# Designing a nanobody against a protein adenylyltransferase

Target, a protein adenylyltransferase: MMKFNEIKQMLAEHKQELKDKFRVKEIGVFGSYIRGKETEKSDVDMLVEFYGPPGWEFIDLEDYLSNLIGVKVDLVMKTALKPRIGKHILREVQYI

Starting nanobody, numbered sequentially rather than by an antibody scheme: EVQLVESGGGLVQAGGSLRLSCVASGIIDDFGAVAWYRQPPGNERDWVATIAYDIPNYADSVKGRFTVSRDNAKNTLYLQMNSLEPEDTATYYCWDYANKIWGQGTLVTVSS

Predicted complex (target, then binder):
């Protein structure tokens, strides 16, 4: 089972590709993987911001990250969060 | 449970116009980042247009012919399609980035 530090390293190694191919401005991890509460079936929760309104990039990026990490990624778009509801996500997220 | 329901599809002649609607039902947070995709017969689903916080973005193939808009009071996403071409024939789906859900689709057929 992959741990947060391994996920962080893989994302860091691909950071330029995420920017160039998917227009990713910022990406981070939150949820069970940050808290060390993940199980073998846990999705990796990731928060993403793009440089503008995404087109094909969001859905393709979720699939790309899942294949890269080898675990299902649950991608959340930062600009789709309501400020009040997303407050706990924004406080716990660790950006790469 | 949130559901998206598209409507407005049908048969239209080339050069014609059609307006699609996508209505969100159930308890939904801000309907702020939403998109249209389409699936031509026998092909993969392709992105058409996105609107996020009143900023639209379009696939090159539809720029200048299609306009995406929304009415937040009605939780409704619109796609105005003008100057329709036979290549626009597809099932059109709406997508909500916040809830990560698809609608059921509405069929658009453009005849020559």
């Amino acid at each position: 089972m992959m741990k947060f530090n391994e996920i962080k390293q893989m994302l860091a190694e691909h950071k330029q590709e995420l920017k160039d191919k998917f227009r990713v401005k910022e990406i981070g991890v939150f949820g069970s993987y940050i808290r060390g509460k993940e199980t073998e079936k846990s999705d990796v929760d990731m928060l993403v911001e793009f440089y503008g309104p995404p087109g094909w990039e969001f859905i393709d990026l979720e699939d790309y990250l899942s294949n890269l990490i080898g675990v299902k990624v649950d991608l959340v778009m930062k600009t789709a969060l309501k400020p009040r509801i997303g407050k706990h996500i924004l406080r716990e997220v660790q950006y790469i | 449970e949130v559901q998206l329901v598209e409507s407005g599809g049908g048969l239209v002649q080339a050069g014609g116009s059609l307006r699609l609607s996508c209505v969100a039902s159930g308890i939904i947070d801000d309907f702020g980042a939403v998109a249209w995709y389409r699936q031509p017969p026998g092909n993969e689903r392709d992105w058409v247009a996105t609107i996020a916080y009143d900023i639209p973005n379009y696939a090159d193939s539809v720029k200048g012919r299609f306009t995406v808009s929304r009415d937040n009071a009605k939780n409704t996403l619109y796609l105005q399609m003008n100057s329709l071409e036979p290549e626009d024939t597809a099932t059109y789906y709406c997508w909500d980035y916040a809830n990560k859900i698809w609608g059921q689709g509405t069929l658009v057929t453009v005849s020559s």

All structures and outcomes below came from computational prediction, not from laboratory measurement.

## Step 1

Changing the nanobody's Pro56 to Thr, Tyr97 to Phe and Asn99 to Glu was expected to enhance affinity, and the variant became the baseline. In CDR3, Glu99 formed a salt bridge with target Lys82, where Asn had made no steady contact. Phe97, lacking a hydroxyl, gave up hydrogen bonds to the backbone of target Pro54 and Gly55 but still packed against Pro54, Phe58 and Met77. Position 56 made no lasting contact, and the nanobody's Tyr53 loosened from target Thr79. The new charge pair was a plausible source of the gain, though it was not tested alone.

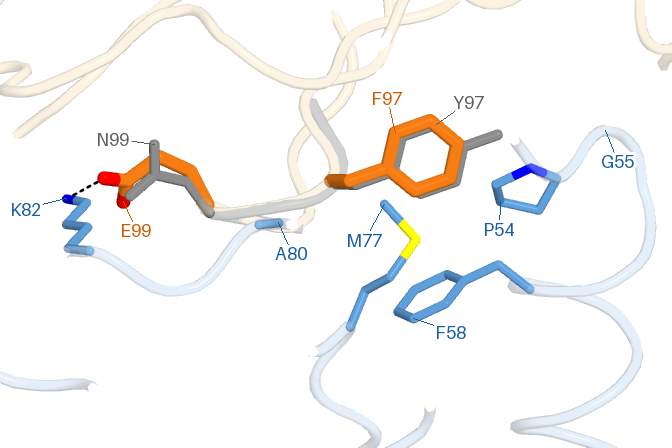
Tyr97 to Phe and Asn99 to Glu near target Pro54, Phe58, Met77 and Lys82, with old side chains gray, new ones orange and target residues blue. Throughout, dashed lines are the polar contacts of just the one model drawn; the text follows the consensus of the predictions, so the two can differ.

## Step 2

With Asp29 changed to Tyr and Lys100 to Arg, the nanobody was far inferior by the score, and no reliable complex was predicted. In the baseline, Asp29 in CDR1 only grazed target Lys82. Lys100 in CDR3 did much more: it lay against target Phe58, formed salt bridges with Glu62 and Asp74, and hydrogen bonded to the Leu75 backbone. Arg kept the charge, but its broad, flat tip may not have fitted this arrangement.

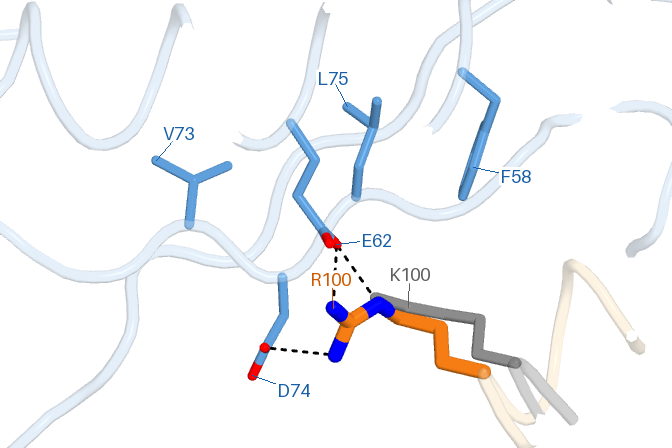
Lys100 to Arg, with target Phe58, Glu62, Asp74 and Leu75.

## Step 3

Thr50 to Lys and Phe97 to Arg were together expected to reduce affinity sharply. The nanobody's position on the target became uncertain. Thr50 in CDR2 had packed against target Pro53 and hydrogen bonded to the Pro54 backbone, while Phe97 had covered a nonpolar patch. Long, charged side chains probably suited neither site, since burying a charge without a partner is costly.

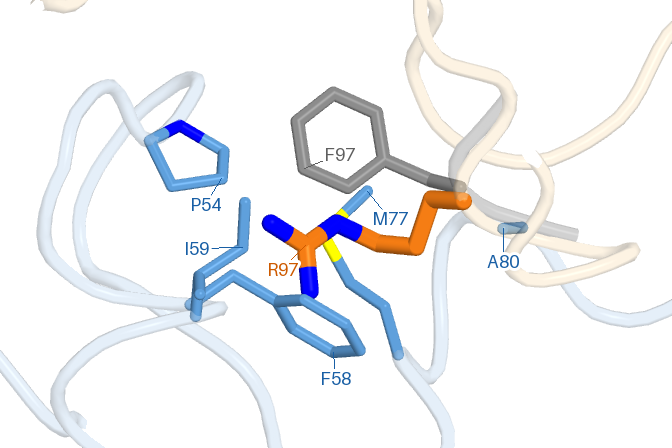
Phe97 to Arg, laid onto the earlier design's pose, with target Pro54, Phe58, Ile59 and Met77.

## Step 4

A variant combining Ile55 to Val, Asn57 to Gly and Lys100 to Phe was greatly inferior by the score and had no dependable binding mode. In CDR2, Ile55 had leaned on target Pro53, and Asn57 had hydrogen bonded to that residue's backbone. Both side chains were cut back. Phe100, meanwhile, could not pair with target Glu62 and Asp74, which was likely a serious loss.

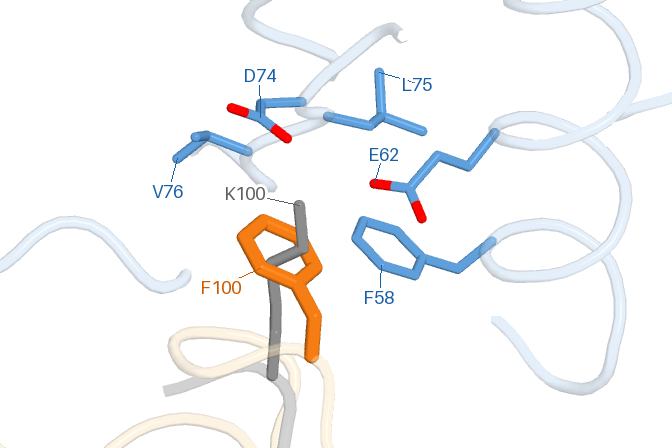
Lys100 to Phe, beside target Phe58, Glu62, Asp74 and Leu75.

## Step 5

Three CDR2 changes, Thr50 to Trp, Ala52 to Phe and Tyr53 to Ser, were expected to reduce affinity severely. No trustworthy pose emerged. The small Thr50 and Ala52 had sat directly against the target loop at Pro53, so large rings there may have held the two proteins apart. Tyr53 had only brushed target Thr79 and had little contact to lose.

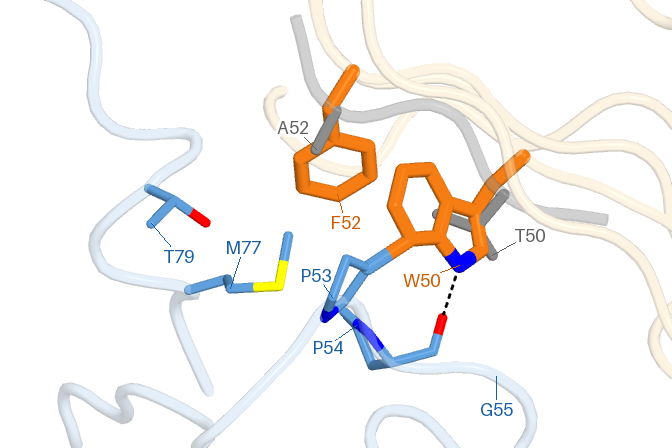
Thr50 to Trp and Ala52 to Phe, near target Pro53, Pro54 and Gly55.

## Step 6

Tyr53 to Ala, Phe97 to Trp and Lys100 to Ser made the nanobody far inferior by the score, again without a credible complex. Ser100 was too short and lacked the charge to replace the salt bridges to target Glu62 and Asp74. Trp97 remained aromatic but may have been too large for the space among target Pro54, Phe58 and Met77. Either could have caused the decline.

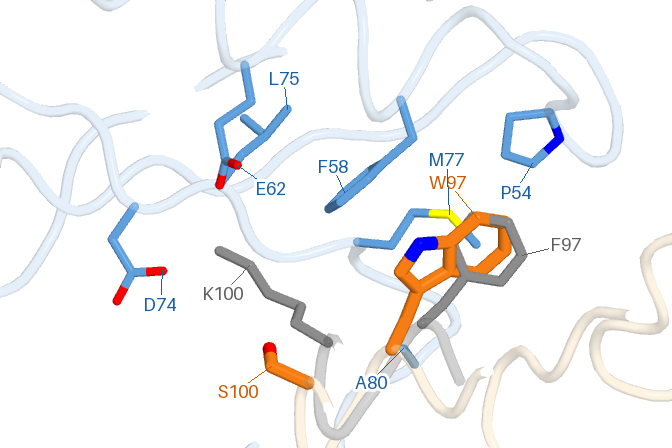
Phe97 to Trp and Lys100 to Ser, with target Pro54, Phe58, Glu62, Asp74 and Met77.

## Step 7

Changing Phe31 to Leu and Asn57 to Asp was expected to leave affinity about the same, and the baseline was kept. Neither residue at CDR1 position 31 engaged the target steadily. Asp57 lost the hydrogen bond to the target Pro53 backbone but packed against that residue instead, suggesting that the bond was dispensable. Framework Tyr37 shifted from target Ile59 to Trp56.

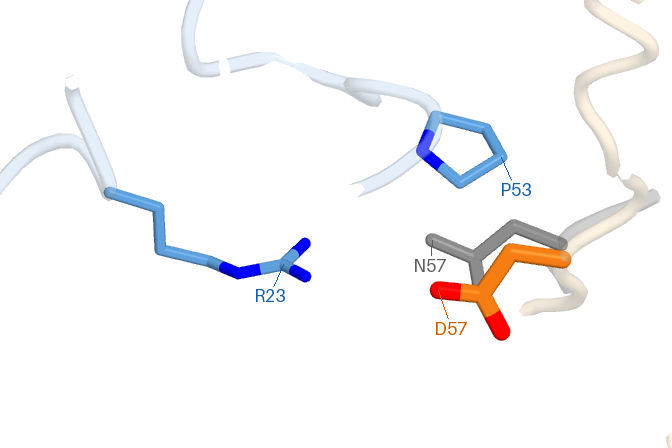
Asn57 to Asp, with target Arg23 and Pro53.

## Step 8

The combination of Tyr53 to Asn, Ile55 to Trp and Glu99 to Asp was inferior by the score. Asn53 still skimmed target Thr79, Trp55 reached target Gly52 as well as Pro53, and Asp99 retained the salt bridge to Lys82. The nanobody's Asp29 and Trp47 even gained packing against target Pro83 and Trp56, respectively. These contacts did not explain the decline.

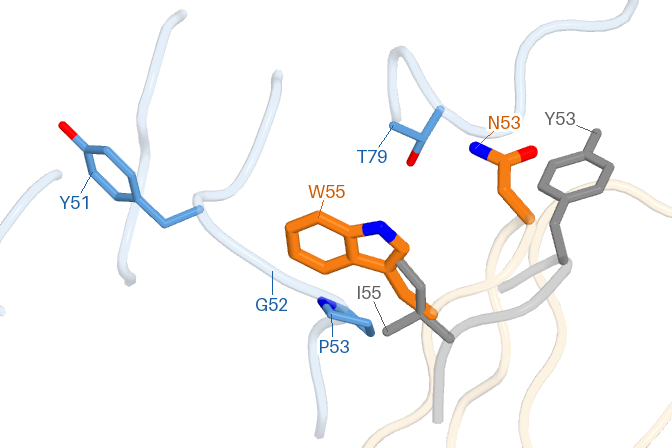
Ile55 to Trp and Tyr53 to Asn, near target Gly52, Pro53 and Thr79.

## Step 9

Two CDR1 changes, Gly32 to Leu and Ala33 to Gln, were expected to enhance affinity and gave a new baseline. Ala33 had only lightly met target Met77 and Ala80. The longer, polar Gln packed against target Thr79 and hydrogen bonded to both its side chain and its backbone. Leu32 made no steady contact, although replacing Gly could have stiffened the loop. Elsewhere, the nanobody's Trp47 gained packing on target Trp56, and Thr50 lost its packing on Pro53.

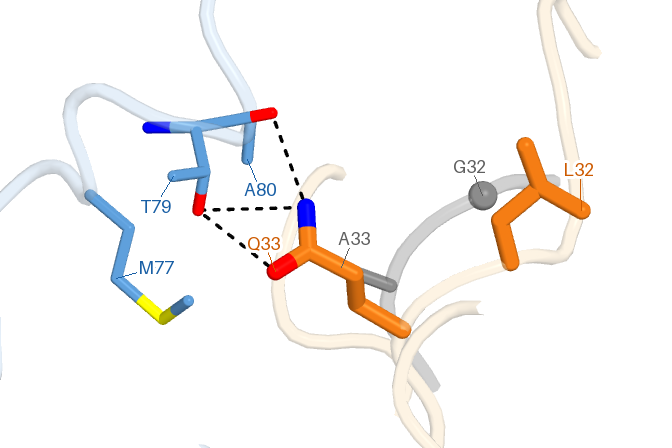
Ala33 to Gln and Gly32 to Leu, with target Met77, Thr79 and Ala80.

## Step 10

A large reduction in affinity was expected from Ala52 to Val, Asn57 to Trp and Lys100 to Glu. The variant could not be placed with confidence. Glu100 reversed the charge facing target Glu62 and Asp74, probably turning attraction into repulsion. The other changes added bulk beside target Pro53, which Ala52 had packed against and Asn57 now only grazed.

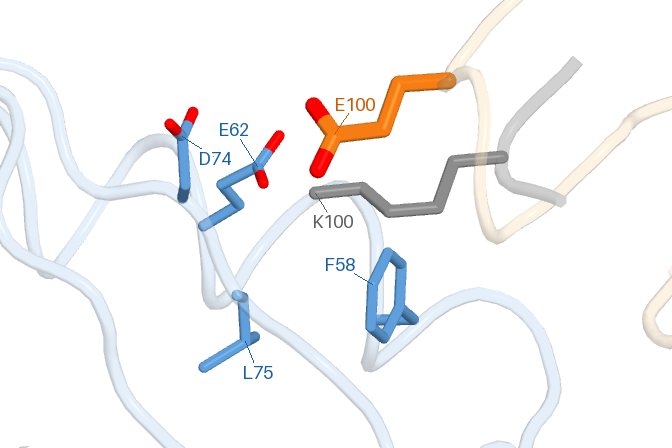
Lys100 to Glu, with target Phe58, Glu62, Asp74 and Leu75.

## Step 11

After Thr50 to Leu and Asn57 to Ser, the design was far inferior by the score and lacked a reliable pose. Asn57 had made only glancing contacts with target Arg23, Pro53 and Gly55. Suspicion therefore fell mainly on Leu50, which was larger than Thr and had no hydroxyl to offer the target Pro54 backbone.

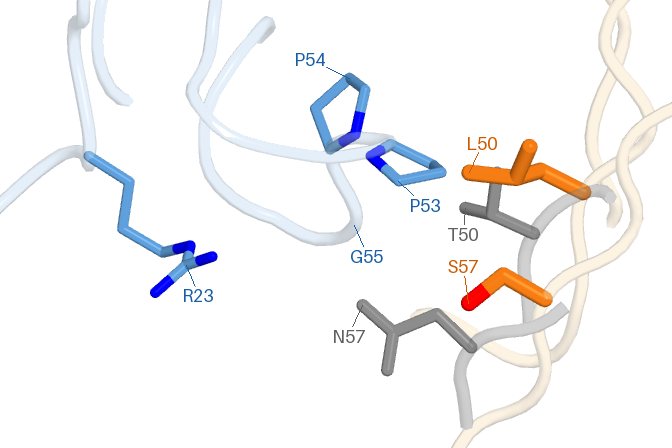
Thr50 to Leu and Asn57 to Ser, near target Arg23, Pro53, Pro54 and Gly55.

## Step 12

Thr50 to Met, Tyr53 to Phe and Ala98 to Tyr were expected to reduce affinity greatly, and no convincing complex formed. Two hydroxyls were removed from residues that had hydrogen bonded to the target backbone, Thr50 at Pro54 and Tyr53 at Thr79. In CDR3, Tyr98 may also have crowded target Ala80, which Ala98 had just reached.

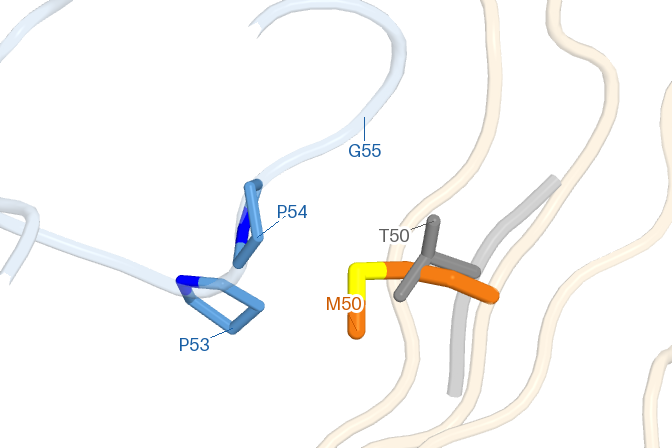
Thr50 to Met, beside target Pro53, Pro54 and Gly55.

## Step 13

The variant carrying Asp30 to Gly, Gln33 to Ala and Ile55 to Glu was superior by the score and became the baseline. Restoring Ala33 traded the hydrogen bonds to target Thr79 for packing against Ala80, and the nanobody's Tyr53 lost its bond to Thr79 too. Those bonds were evidently not essential. Glu55 packed on target Pro53, as Ile had.

Gly30 made no steady contact but may have let CDR1 settle differently, since neighboring Asp29 now packed against target Lys82 and Pro83. In the framework, Tyr37 moved from target Ile59 to Trp56, while Trp47 lost contact with Trp56. No single change could be credited.

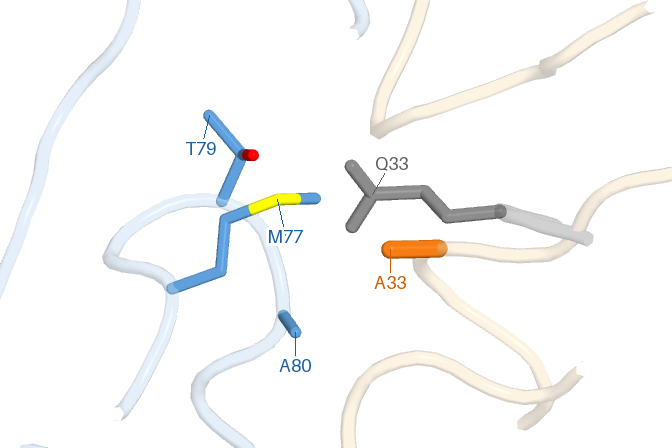
Gln33 to Ala, with target Met77, Thr79 and Ala80.

## Step 14

Changing Ile28 to Pro and Thr50 to Val was expected to reduce affinity steeply. Position 28 in CDR1 merely exchanged a faint contact with target Arg84 for one with Lys82. Val50, shaped like Thr but without the hydroxyl, still met target Pro53 yet lost both the hydrogen bond and the packing at Pro54. The nanobody's Ala52 and Asn57 also stopped packing on Pro53, and Arg45 on target Trp56. The hydroxyl may thus have helped seat CDR2, although Pro28 could have contributed to the loss.

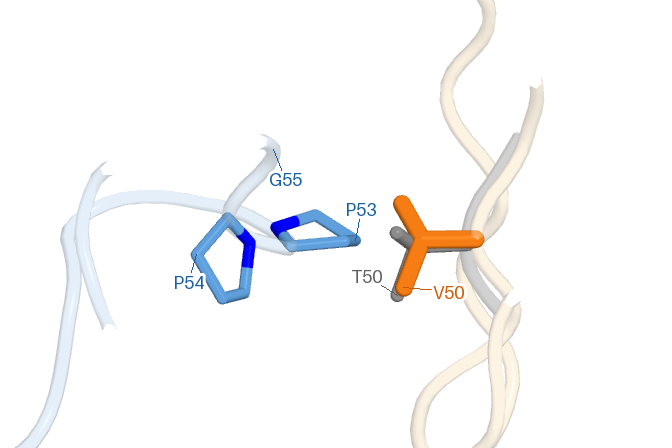
Thr50 to Val, with target Pro53, Pro54 and Gly55.

## Step 15

Ile28 to Trp, Phe97 to Val and Glu99 to Gln produced a design far inferior by the score. Val97 kept target Phe58 but no longer reached Pro54 or Met77. Neutral Gln99 only grazed target Lys82, and Trp28 found no steady partner. CDR1 also lost packing on target Ala80 and Pro83. The decline probably reflected poorer coverage of the nonpolar patch together with the missing salt bridge.

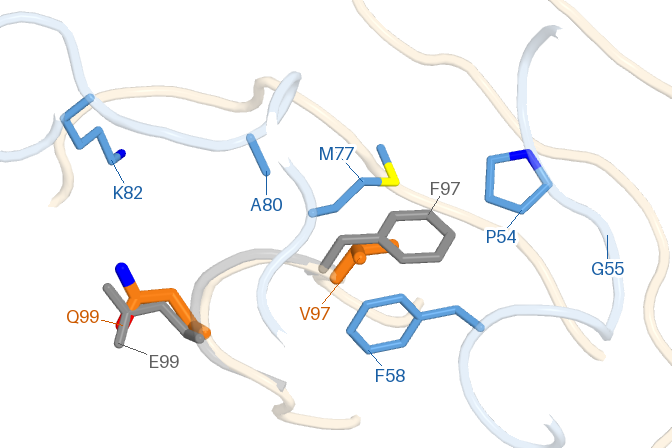
Phe97 to Val and Glu99 to Gln, near target Pro54, Phe58, Met77 and Lys82.

## Step 16

The seemingly conservative pair Thr50 to Ser and Phe97 to Leu was expected to reduce affinity drastically, leaving no dependable pose. Ser kept a hydroxyl but lacked the methyl group that may have helped Thr pack against target Pro53 and Pro54. Leu was nonpolar but had no flat ring to span target Pro54, Phe58 and Met77. Shape apparently mattered at one or both positions.

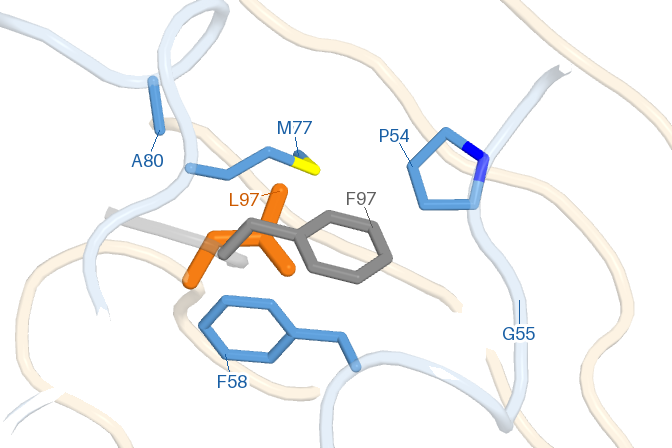
Phe97 to Leu, with target Pro54, Phe58 and Met77.

## Step 17

With Leu32 changed to Asn and Glu99 to Tyr, the nanobody was inferior by the score. Asn32 lost the light contacts Leu had made along target Thr79 to Pro83. Tyr99 packed against target Lys82 but could not form the salt bridge. The backbones of nanobody Asp29 and Gly30 gained hydrogen bonds to Lys82, which apparently did not compensate. Framework Tyr37 regained target Ile59, while Trp102 lost Trp56.

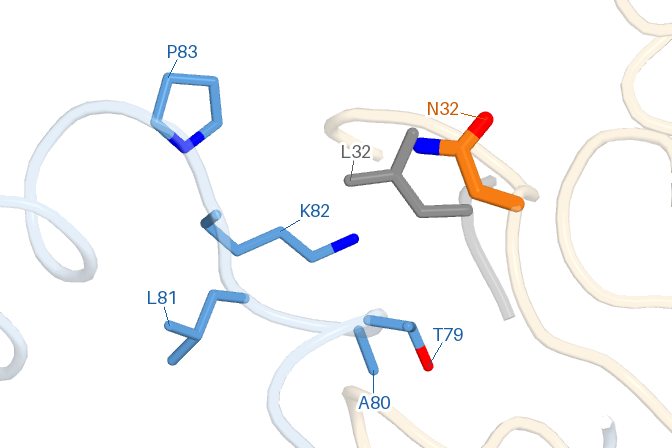
Leu32 to Asn, beside target Thr79, Ala80, Leu81, Lys82 and Pro83.

## Step 18

Thr50 to Ala and Asn57 to Leu were expected to reduce affinity by a wide margin. Ala50 only skimmed target Pro53 and Pro54, while Leu57 kept its packing on Pro53. Both of these positions lost their hydrogen bonds to the target backbone, and framework Tyr37, Arg45 and Trp102 all lost packing on target Trp56. Because the Asn57 bond had seemed dispensable in step 7, Ala50 was the likelier cause.

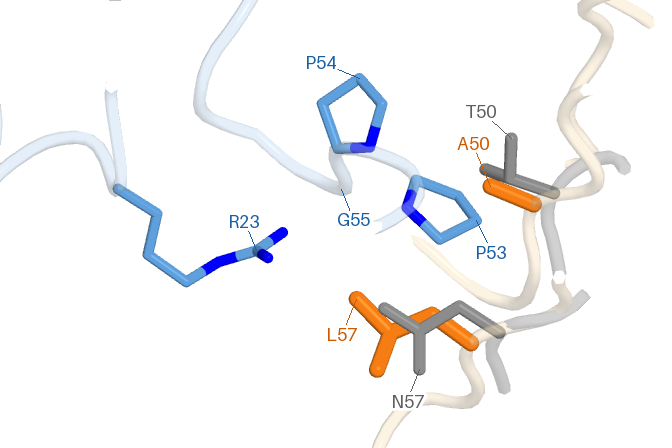
Asn57 to Leu and Thr50 to Ala, with target Pro53, Pro54 and Gly55.

## The final design

The best design came from step 13 and was far superior to the start by the score, with a confidently predicted interface. It carried Asp30 to Gly, Gly32 to Leu, Ile55 to Glu, Pro56 to Thr, Tyr97 to Phe and Asn99 to Glu.

Final nanobody: EVQLVESGGGLVQAGGSLRLSCVASGIIDGFLAVAWYRQPPGNERDWVATIAYDETNYADSVKGRFTVSRDNAKNTLYLQMNSLEPEDTATYYCWDFAEKIWGQGTLVTVSS

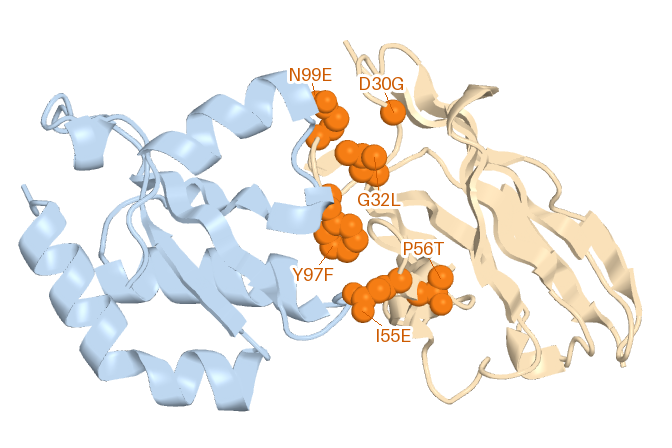
The final complex, with the target pale blue, the nanobody pale orange and side chains that differ from the start as orange spheres.

## What this target wants from a binder

Changes were always made in groups, so each preference is an inference. The predictions favor three central nanobody residues: Thr50, compact and able to hydrogen bond to the target Pro54 backbone; Phe97, whose ring spans target Pro54, Phe58 and Met77; and Lys100, which pairs with target Glu62 and Asp74. They also favor Glu99 opposite target Lys82 and a small Ala52 against target Pro53. The framework aromatics Tyr37, Trp47 and Trp102, with Trp95 in CDR3, supply the packing around target Gly55, Trp56, Phe58 and Ile59.

Nanobody positions 33, 55 and 57 appear more tolerant, and hydrogen bonds to target Thr79 seem optional. The predictions argue against removing the negative charge at position 99, adding bulk at position 52, or replacing Thr50, Phe97 or Lys100, even with close relatives such as Ser, Leu and Arg, respectively.